Stepwise editing of an antibody Fv against Lebetimonas xanthine phosphoribosyltransferase

The starting design is an antibody Fv modelled against a helix of Lebetimonas xanthine phosphoribosyltransferase and the loops beside it.

Target sequence: MKFYSYEEMKIDLEKNQIPKPDAIVAIIRGGMTLAHHLAEIFNIKDVFTINASSYDKTTKLSTPKVWNIPNLNNYQNILVVDDISDSGDTFIEVMKKLKEKYPEKIFKSISIFYKPTSKYKPDYYFHETKEWIEFFWEKY

Starting design: VH: QVQLVESGGGVVQPGRSLRLSCAASGFTIRSYPMHWVRQAPGKGLEWVAVIMRLRILKYYADSVKGRFTISRDNSKNTLYLQMNSLRAEDTAVYYCARENMQPFHKGSPFGIWGQGTMVTVSS VL: DIQMTQSPSTLSASVGDRVTITCRASQSADDNIAWYQQKPGKAPKLLIYKATNYASGVPLRFSGSGSGTEFTLTISSLQPDDFATYYCQQEFLLYTFGQGTKVEIK

Here is the predicted structure of the unmutated complex.
């Protein structure tokens, strides 16, 4: 188990160049903290959310359920944000649903961590990991 | 042409203050993490301080923490090091360096260095 | 913080020799290691970044390897221009230089 601190996040943001998007879509809940900080750094207010879950009540789904797809009609370059690409299933399904609804728009993805065993490699990530990650926002 | 030029070095007595400047040309200093690195005569490189590009975040080596302050003036495209309460062990050549913003997976090395300015702290 | 320990401190070698300099981190620095060359009276020059990548204009006889806590810089066939002091530097958790390795003519 590895702890990811707020200090580490500040340094990661400082040391990595991320192109400014027109809008940000946070995958809920894991993507909220990184998305907030990216919005402040980019000085943009067009921040949206999208929900995904591997469960419907207590039933494990074969693919994640995705709901609350935002209205992105006024935006062309969108950054989709989560905390980690672990299995990759969430990113795959979210990106699929967004591209199906908005085939003309450009979607890029970012997470803090990427597991090399994940089925989905984000366009941007700060670190690779093989360990379980505990994020600072989860411990308070 | 990308260039860093340090100035402000000299001979000072212990306990005094000195301010170093590093003038940047060919790039915007605001866009990169900027560093001071020092080297005592006949000794190795010692990282001293960084000022980050996005926020006013500053980090210091323990040996200078509380005595030195890194800053920048974006309108003059200039990096500064304010050195207070100077000691003999602060005697060194002081380099400014730019942390390169390589493509995302390529690291962030110190790719651009100035020629250095000598600071001598003696009675 | 991450301490960097280089070995050897000084190395005597002849032109054409294979030279290996090692750098050990006190804790994992992943592959976030750079190597610098410095000649007397000059500023350091970047050779290798991210453990294995060449900086612009660096001769292919230089190579870097390692990850985690153990890193090496190798010069496959030492040239007269390579007599200098070499520094490793971690950038994983803030910044720390090794103490340096001076490569001298034998």
């Amino acid at each position: 188990m590895k702890f990811y601190s707020y200090e580490e996040m500040k340094i990661d943001l400082e040391k990595n160049q991320i192109p400014k998007p027109d809008a940000i879509v946070a995958i809920i809940r894991g993507g909220m903290t990184l998305a907030h900080h990216l919005a402040e750094i980019f000085n943009i207010k067009d921040v949206f959310t999208i929900n995904a879950s591997s469960y419907d009540k207590t039933t494990k789904l074969s693919t994640p359920k995705v709901w609350n797809i935002p209205n992105l009609n006024n935006y062309q370059n969108i950054l989709v944000v989560d905390d980690i690409s672990d299995s990759g299933d969430t990113f795959i399904e979210v990106m699929k649903k967004l591209k199906e609804k908005y085939p003309e728009k450009i979607f890029k993805s970012i997470s803090i961590f990427y597991k090399p065993t994940s089925k989905y490699k984000p366009d941007y990530y700060f670190h690779e990991t093989k360990e379980w990650i505990e994020f600072f926002w989860e411990k308070y | 042409q990308v260039q860093l030029v340090e100035s402000g070095g000299g001979v000072v007595q212990p306990g005094r203050s000195l301010r170093l400047s590093c003038a940047a040309s060919g790039f915007t200093i605001r866009s990169y993490p900027m560093h001071w690195v020092r080297q005592a005569p006949g000794k190795g490189l010692e990282w001293v301080a960084v000022i980050m590009r996005l926020r006013i975040l500053k980090y210091y080596a323990d040996s200078v923490k509380g005595r030195f302050t890194i800053s920048r003036d974006n309108s003059k495209n200039t990096l500064y090091l304010q050195m207070n309460s100077l000691r003999a062990e602060d005697t060194a050549v002081y380099y400014c360096a730019r942390e390169n913003m390589q493509p995302f997976h390529k690291g962030s090395p110190f790719g651009i260095w100035g020629q250095g300015t000598m600071v001598t702290v003696s009675s | 913080d991450i301490q960097m320990t280089q070995s050897p401190s000084t190395l005597s070698a002849s032109v054409g020799d294979r030279v290996t300099i090692t750098c050990r981190a006190s804790q994992s620095a992943d592959d976030n290691i750079a190597w610098y060359q410095q000649k007397p009276g000059k500023a350091p020059k970047l050779l290798i970044y991210k453990a294995t990548n060449y900086a612009s204009g660096v001769p292919l006889r230089f190579s870097g390897s390692g990850s985690g806590t153990e890193f090496t810089l190798t010069i496959s066939s030492l040239q007269p221009d390579d007599f200098a002091t070499y520094y490793c530097q971690q950038e994983f958790l803030l910044y720390t230089f090794g103490q340096g390795t001076k490569v001298e003519i034998k």

All structures are predicted, and the binding outcomes are computed from them, not measured. Numbering is sequential along each chain. Binder residues carry VH or VL; unprefixed residues belong to the target.

CDR-H2 grips Glu14, largely through backbone hydrogen bonds, while VH Leu54 packs against Leu13 and Ile41. VH Glu99 and VL Glu91 form salt bridges with Lys15, and CDR-H3 reaches Tyr124 to Phe126.

Step 1 changes VH phenylalanine 104 to asparagine (CDR-H3), VL aspartate 30 to phenylalanine (CDR-L1) and VL phenylalanine 92 to tyrosine (CDR-L3). In silico, these edits should raise affinity, and the variant becomes the current lead. VH Asn104 gives up the ring's packing around Ile18 and Tyr125, but both VL positions gain a foothold. VL Phe30 packs against Lys2, Phe113, Thr129 and Ile133, and VL Tyr92 meets Lys2 and His127 and hydrogen-bonds to Glu8. The new VL contacts plausibly outweigh the loss.

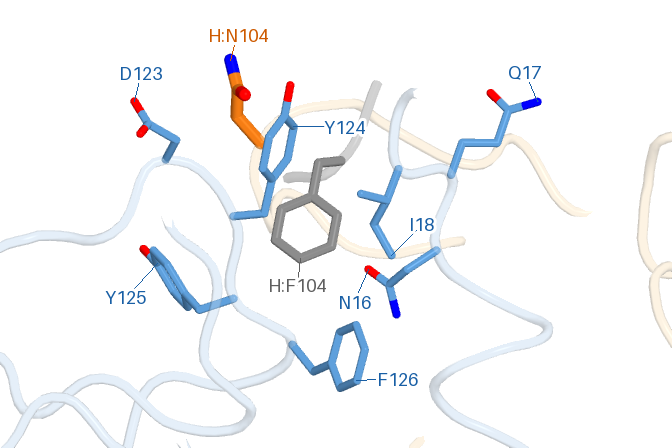
VH phenylalanine 104 to asparagine near Ile18 and Asp123 to Phe126, with the old side chain gray, the new one orange and target residues blue. The close-ups each come from a single predicted structure, whose polar contacts are dashed; the discussion ignores those that don't recur across predictions.

If step 2 goes ahead, with VH leucine 54 to methionine (CDR-H2) and VL phenylalanine 30 to tyrosine, the current lead is predicted to remain the better binder. VH Met54 preserves leucine's contacts, whereas VL Tyr30 retains only Thr129. A hydroxyl may sit poorly beside nonpolar Phe113 and Ile133.

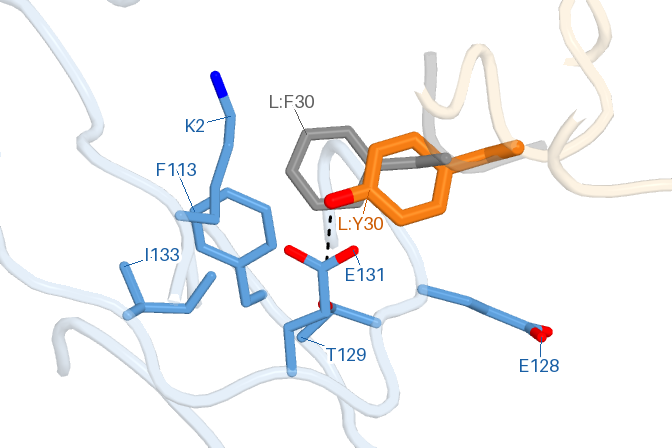
VL phenylalanine 30 to tyrosine, with Lys2, Phe113, Thr129 and Ile133.

Judged against the current lead, step 3, VH leucine 57 to threonine (CDR-H2) with VL tyrosine 95 to phenylalanine (CDR-L3), diminishes predicted binding. The shorter VH Thr57 leaves Glu14, and VL Phe95 lacks the hydroxyl that bonded to Lys15. Either loss could contribute.

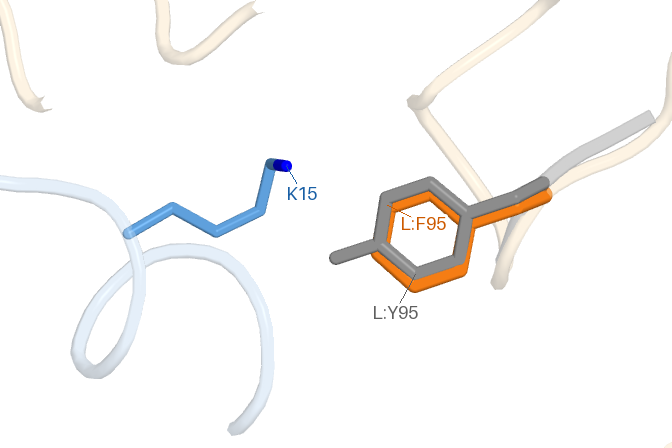
VL tyrosine 95 to phenylalanine beside Lys15.

Step 4 evaluates VH asparagine 104 to histidine, VH histidine 105 to threonine (CDR-H3) and VL phenylalanine 30 to asparagine, which together hurt modelled binding. VH His104 gains a hydrogen bond to the Asp123 backbone, while VH Thr105 keeps packing on Tyr125 but loses histidine's bond to it. VL Asn30 trades the ring's packing for a bond to the Glu128 backbone, probably a poor exchange.

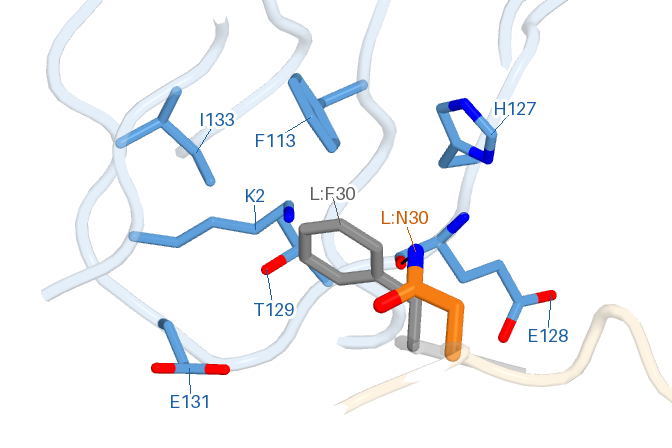
VL phenylalanine 30 to asparagine, with Phe113, Glu128 and Ile133.

Introducing VL tyrosine 92 to lysine and VL tyrosine 95 to arginine in step 5 brings a steep decline in predicted binding. No reliable pose emerges. The tyrosines bonded to Glu8 and Lys15, respectively, and positive charges so near Lys2 and Lys15 may be repelled.

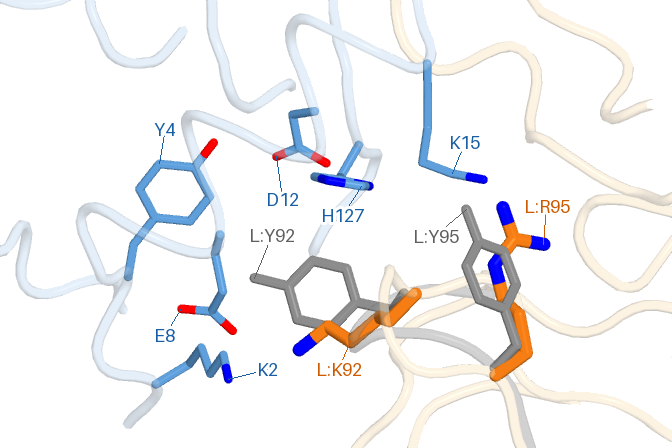
VL tyrosine 92 to lysine and tyrosine 95 to arginine, laid onto the earlier pose near Lys2, Glu8 and Lys15.

Step 6, VL phenylalanine 30 to valine with VL leucine 93 to isoleucine (CDR-L3), is classed as roughly neutral for predicted affinity. VL Val30 packs against Phe113, His127 and Thr129, suggesting that a smaller hydrophobe can serve, and VL Ile93 lies closer against Glu8. Lys15 loses its salt bridge to VL Glu91 and its bond to VL Tyr95 but gains other contacts. The current lead stands.

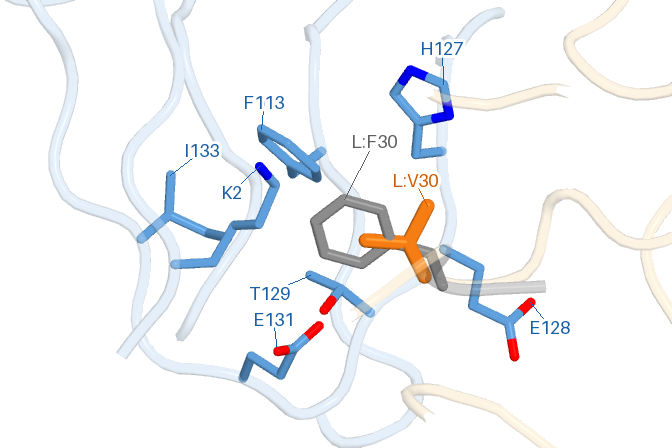
VL phenylalanine 30 to valine, with Phe113, His127 and Thr129.

In silico, step 7, VH methionine 52 to serine with VH arginine 55 to histidine (both CDR-H2), should lower affinity sharply. VH Met52 packed against Ile11 and Glu14, and the VH Arg55 backbone bonded to Glu14. The variant cannot be placed with confidence, perhaps partly because serine is too small to cover the helix.

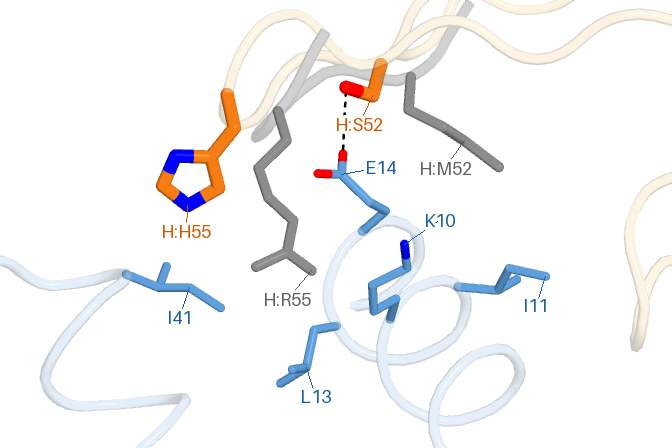
VH methionine 52 to serine and arginine 55 to histidine, with Lys10, Ile11 and Glu14.

If step 8 is applied, with VH methionine 52 to leucine, VL phenylalanine 30 to glycine and VL glutamate 91 to asparagine (CDR-L3), the current lead is expected to bind better than the variant. VH Leu52 still covers Ile11 and Glu14. However, VL Gly30 vacates the Phe113 patch, and neutral VL Asn91 replaces the Lys15 salt bridge with a backbone hydrogen bond. Both are plausible costs.

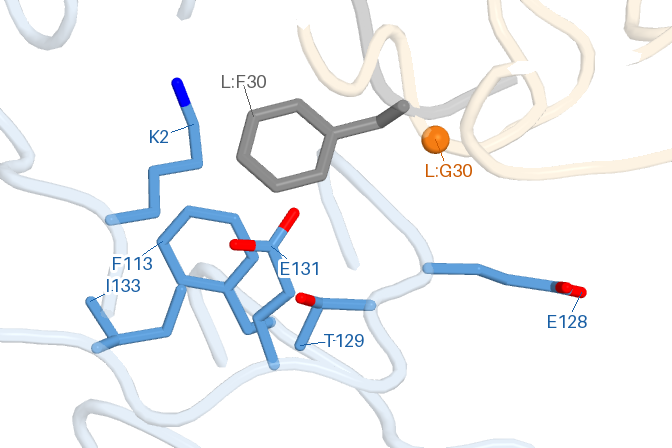
VL phenylalanine 30 to glycine, with Phe113, Glu128 and Ile133.

Relative to the current lead, step 9, VH asparagine 104 to glycine with VL asparagine 32 to serine (CDR-L1), leaves predicted binding about the same. VH position 104 only grazes the target with either residue. VL Ser32 loses asparagine's hydrogen bond to His127, which appears dispensable here.

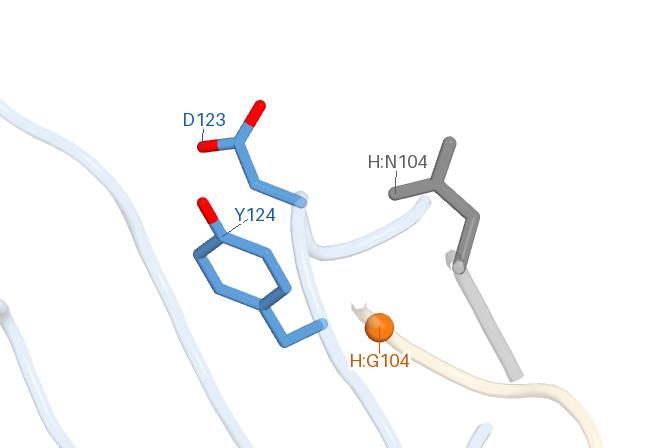
VH asparagine 104 to glycine, with Asp123 and Tyr124.

Step 10 tests VH asparagine 104 to glycine with VL tyrosine 54 to leucine (CDR-L2), a pair that neither clearly helps nor hurts computed binding. VL position 54 stays off the target, and VH Gly104 again brushes it. VH His105 loses its bond to Tyr125 in both glycine variants without evident penalty. Neither is kept.

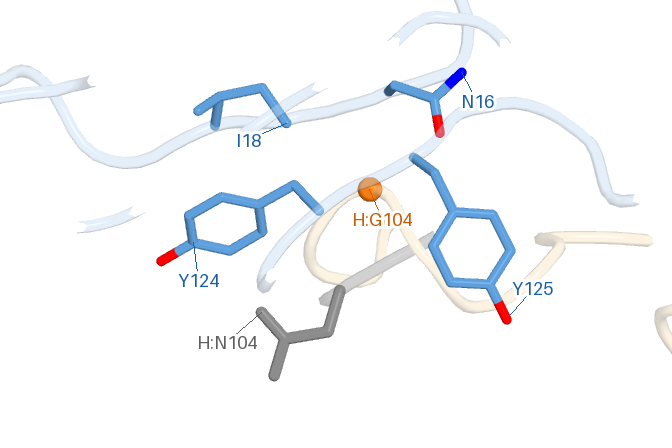
VH asparagine 104 to glycine near Asn16, Ile18, Tyr124 and Tyr125, with the old binder laid onto the new pose.

Introducing VH leucine 57 to aspartate and VH histidine 105 to threonine in step 11 improves predicted binding, and the variant becomes the current lead. The compact VH Thr105 exchanges histidine's Tyr125 contacts for a bond to that residue's backbone and packing against Asn16, Tyr124 and Phe126, a fit not seen in step 4. VH Asp57 replaces packing on Glu14 with a nearby like charge, so its contacts do not explain the gain.

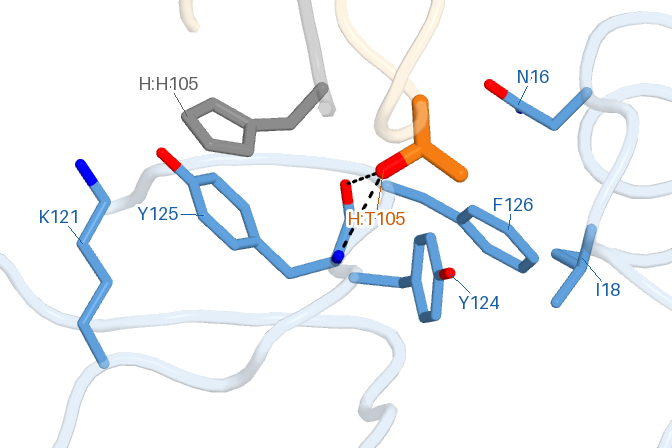
VH histidine 105 to threonine, with Asn16 and Tyr124 to Phe126.

Step 12, VH aspartate 57 to glutamine with VL lysine 50 to glycine (CDR-L2), is predicted to be affinity-reducing. VH Gln57 removes the like charge beside Glu14 but only skims Lys10. VL Gly50 cannot make lysine's hydrogen bond to the Phe126 backbone, which may be the larger cost.

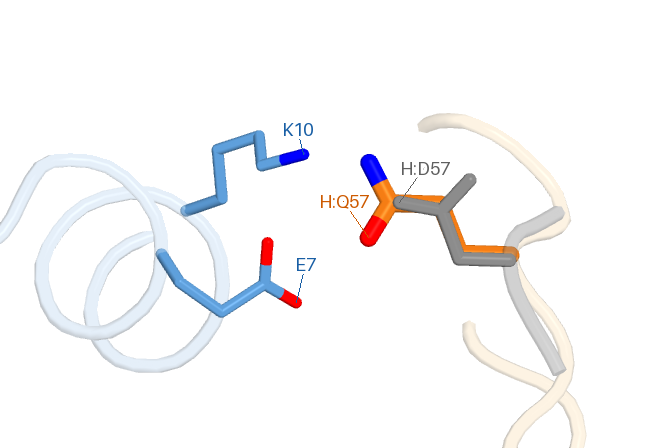
VH aspartate 57 to glutamine, with Glu7 and Lys10.

In silico, step 13, VH threonine 105 to glutamine, VL serine 28 to aspartate (CDR-L1) and VL leucine 94 to valine (CDR-L3), should lower affinity greatly. VH Gln105 bonds to Tyr125 but leaves Asn16 and Tyr124. VL Asp28 turns a hydrogen bond with Glu131 into a probable repulsion, and VL Val94 loses a marginal contact with Ile11.

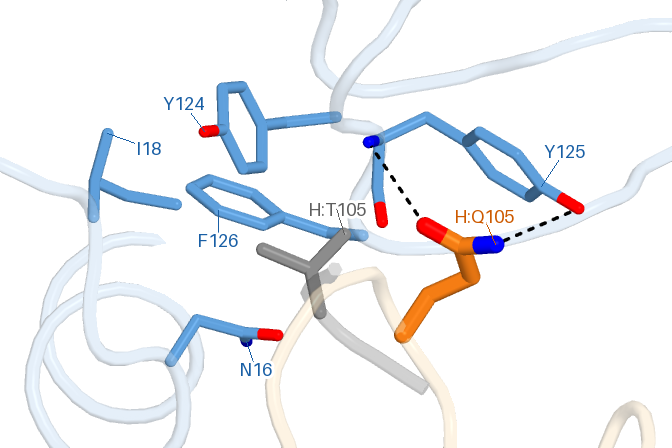
VH threonine 105 to glutamine, with Asn16 and Tyr124 to Phe126.

If step 14 proceeds, with VH arginine 53 to methionine (CDR-H2) and VH methionine 101 to glutamine (CDR-H3), the current lead is predicted to be by far the better binder. VH Arg53 bonded to the backbone of Leu13, Glu14 and Asn16, where the helix ends and carbonyls favor a positive hydrogen-bond donor. VH Met53 merely packs on Gln17, and VH Leu54 loses Leu13 and Ile41. VH Gln101 swaps packing on Lys15 for a bond to its backbone, evidently without compensating.

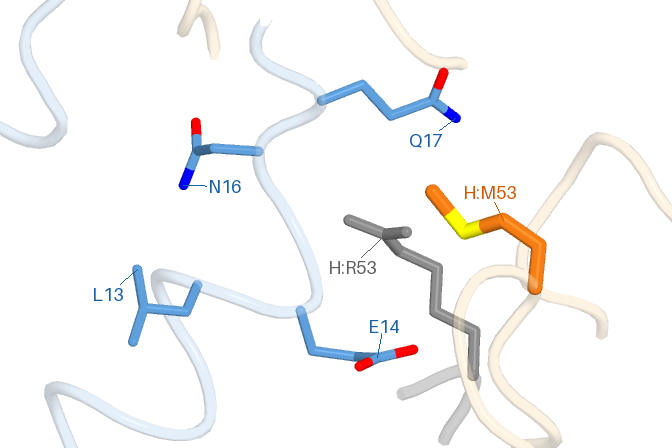
VH arginine 53 to methionine, with Leu13, Glu14, Asn16 and Gln17.

Judged against the current lead, step 15, VH methionine 52 to phenylalanine with VL leucine 93 to asparagine, improves predicted binding, and both edits are carried forward. VH Phe52 covers Ile11 and Glu14 as methionine did, possibly more snugly, while VL Asn93 drops a faint contact with Glu8. Elsewhere, VH Ser108 gains a bond to the Lys15 backbone. Neither edit can be credited alone.

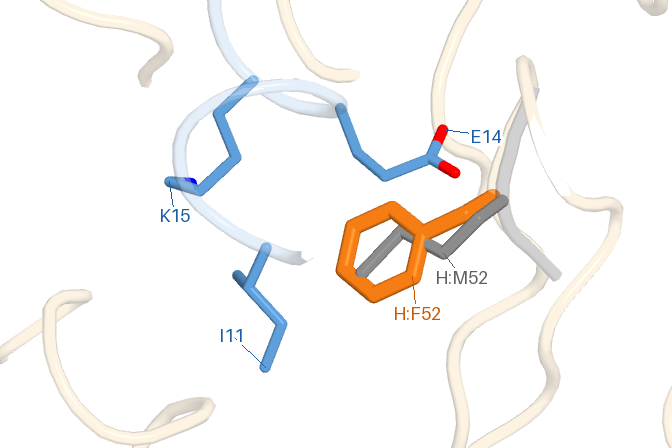
VH methionine 52 to phenylalanine, with Ile11, Glu14 and Lys15.

Step 16 evaluates VH methionine 101 to threonine, VH lysine 106 to alanine and VH glycine 107 to valine (all CDR-H3), which hurt modelled binding. VH Thr101 keeps Lys15 and bonds to Gln17. VH Ala106 stays clear of the target, and VH Val107 newly grazes Lys15 and Asn16. VH Thr105 loses Asn16, Phe126 and its backbone bond to Tyr125, suggesting that replacing the flexible glycine reshapes the loop.

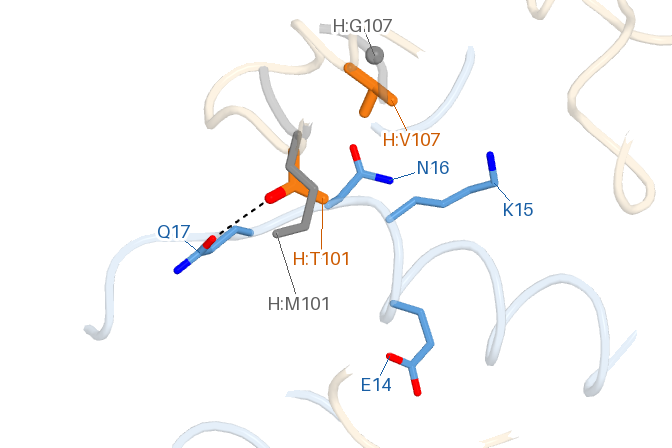
VH methionine 101 to threonine and glycine 107 to valine, with Lys15, Asn16 and Gln17.

Introducing VH asparagine 100 to glutamine (CDR-H3), VH lysine 106 to alanine and VH glycine 107 to valine in step 17 lowers predicted binding. All arrive at the target: VH Gln100 brushes Gln17, VH Ala106 pairs backbones with Gln17 and Tyr125, and VH Val107 packs against Lys15 and Phe126. However, VH Phe52 loses Ile11 and VH Arg53 loses bonds to the Leu13 and Glu14 backbone, so the new contacts seem to come at the expense of CDR-H2.

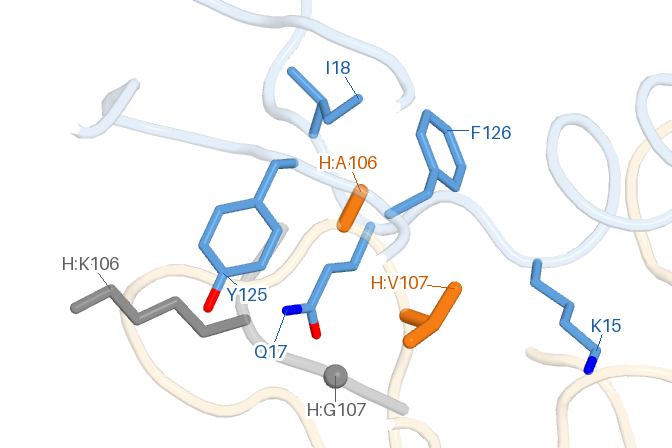
VH lysine 106 to alanine and glycine 107 to valine near Lys15, Gln17, Tyr125 and Phe126, with the old binder laid onto the new pose.

The best design is that of step 15, which also retains the edits of steps 1 and 11. It has a confidently modelled interface and is predicted to bind far better than the start.

Final design: VH: QVQLVESGGGVVQPGRSLRLSCAASGFTIRSYPMHWVRQAPGKGLEWVAVIFRLRIDKYYADSVKGRFTISRDNSKNTLYLQMNSLRAEDTAVYYCARENMQPNTKGSPFGIWGQGTMVTVSS VL: DIQMTQSPSTLSASVGDRVTITCRASQSAFDNIAWYQQKPGKAPKLLIYKATNYASGVPLRFSGSGSGTEFTLTISSLQPDDFATYYCQQEYNLYTFGQGTKVEIK

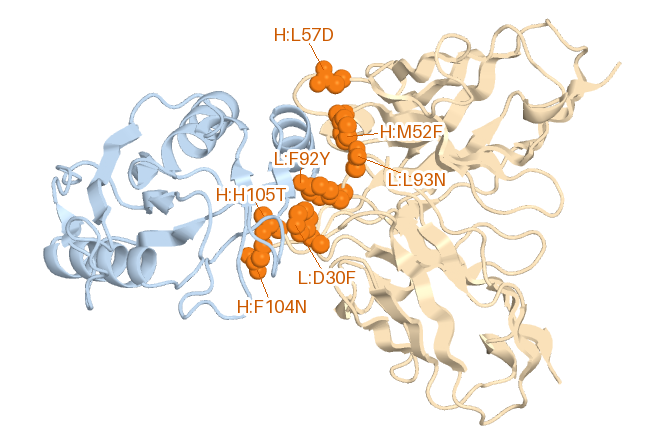
The final complex, with the target pale blue, the binder pale orange and side chains that differ from the start as orange spheres.

Although no edit is tested alone, the predictions favor a firm hold on the helix: a large nonpolar residue at VH 52 over Ile11, arginine at VH 53 for the backbone, and a hydrophobe at VH 54 against Leu13 and Ile41. Around Lys15 they favor glutamates at VH 99 and VL 91 and tyrosine at VL 95. Further out, they favor a nonpolar residue at VL 30 against Phe113, tyrosine at VL 92 for Glu8, lysine at VL 50 for the Phe126 backbone, and threonine at VH 105 when paired with VH Asp57. VH 104 tolerates glycine, and VL 54 appears permissive.

The predictions disfavor polar residues or glycine at VL 30, positive charges at VL 92 and 95, an acid facing Glu131, and CDR-H3 changes that add contacts while loosening established ones.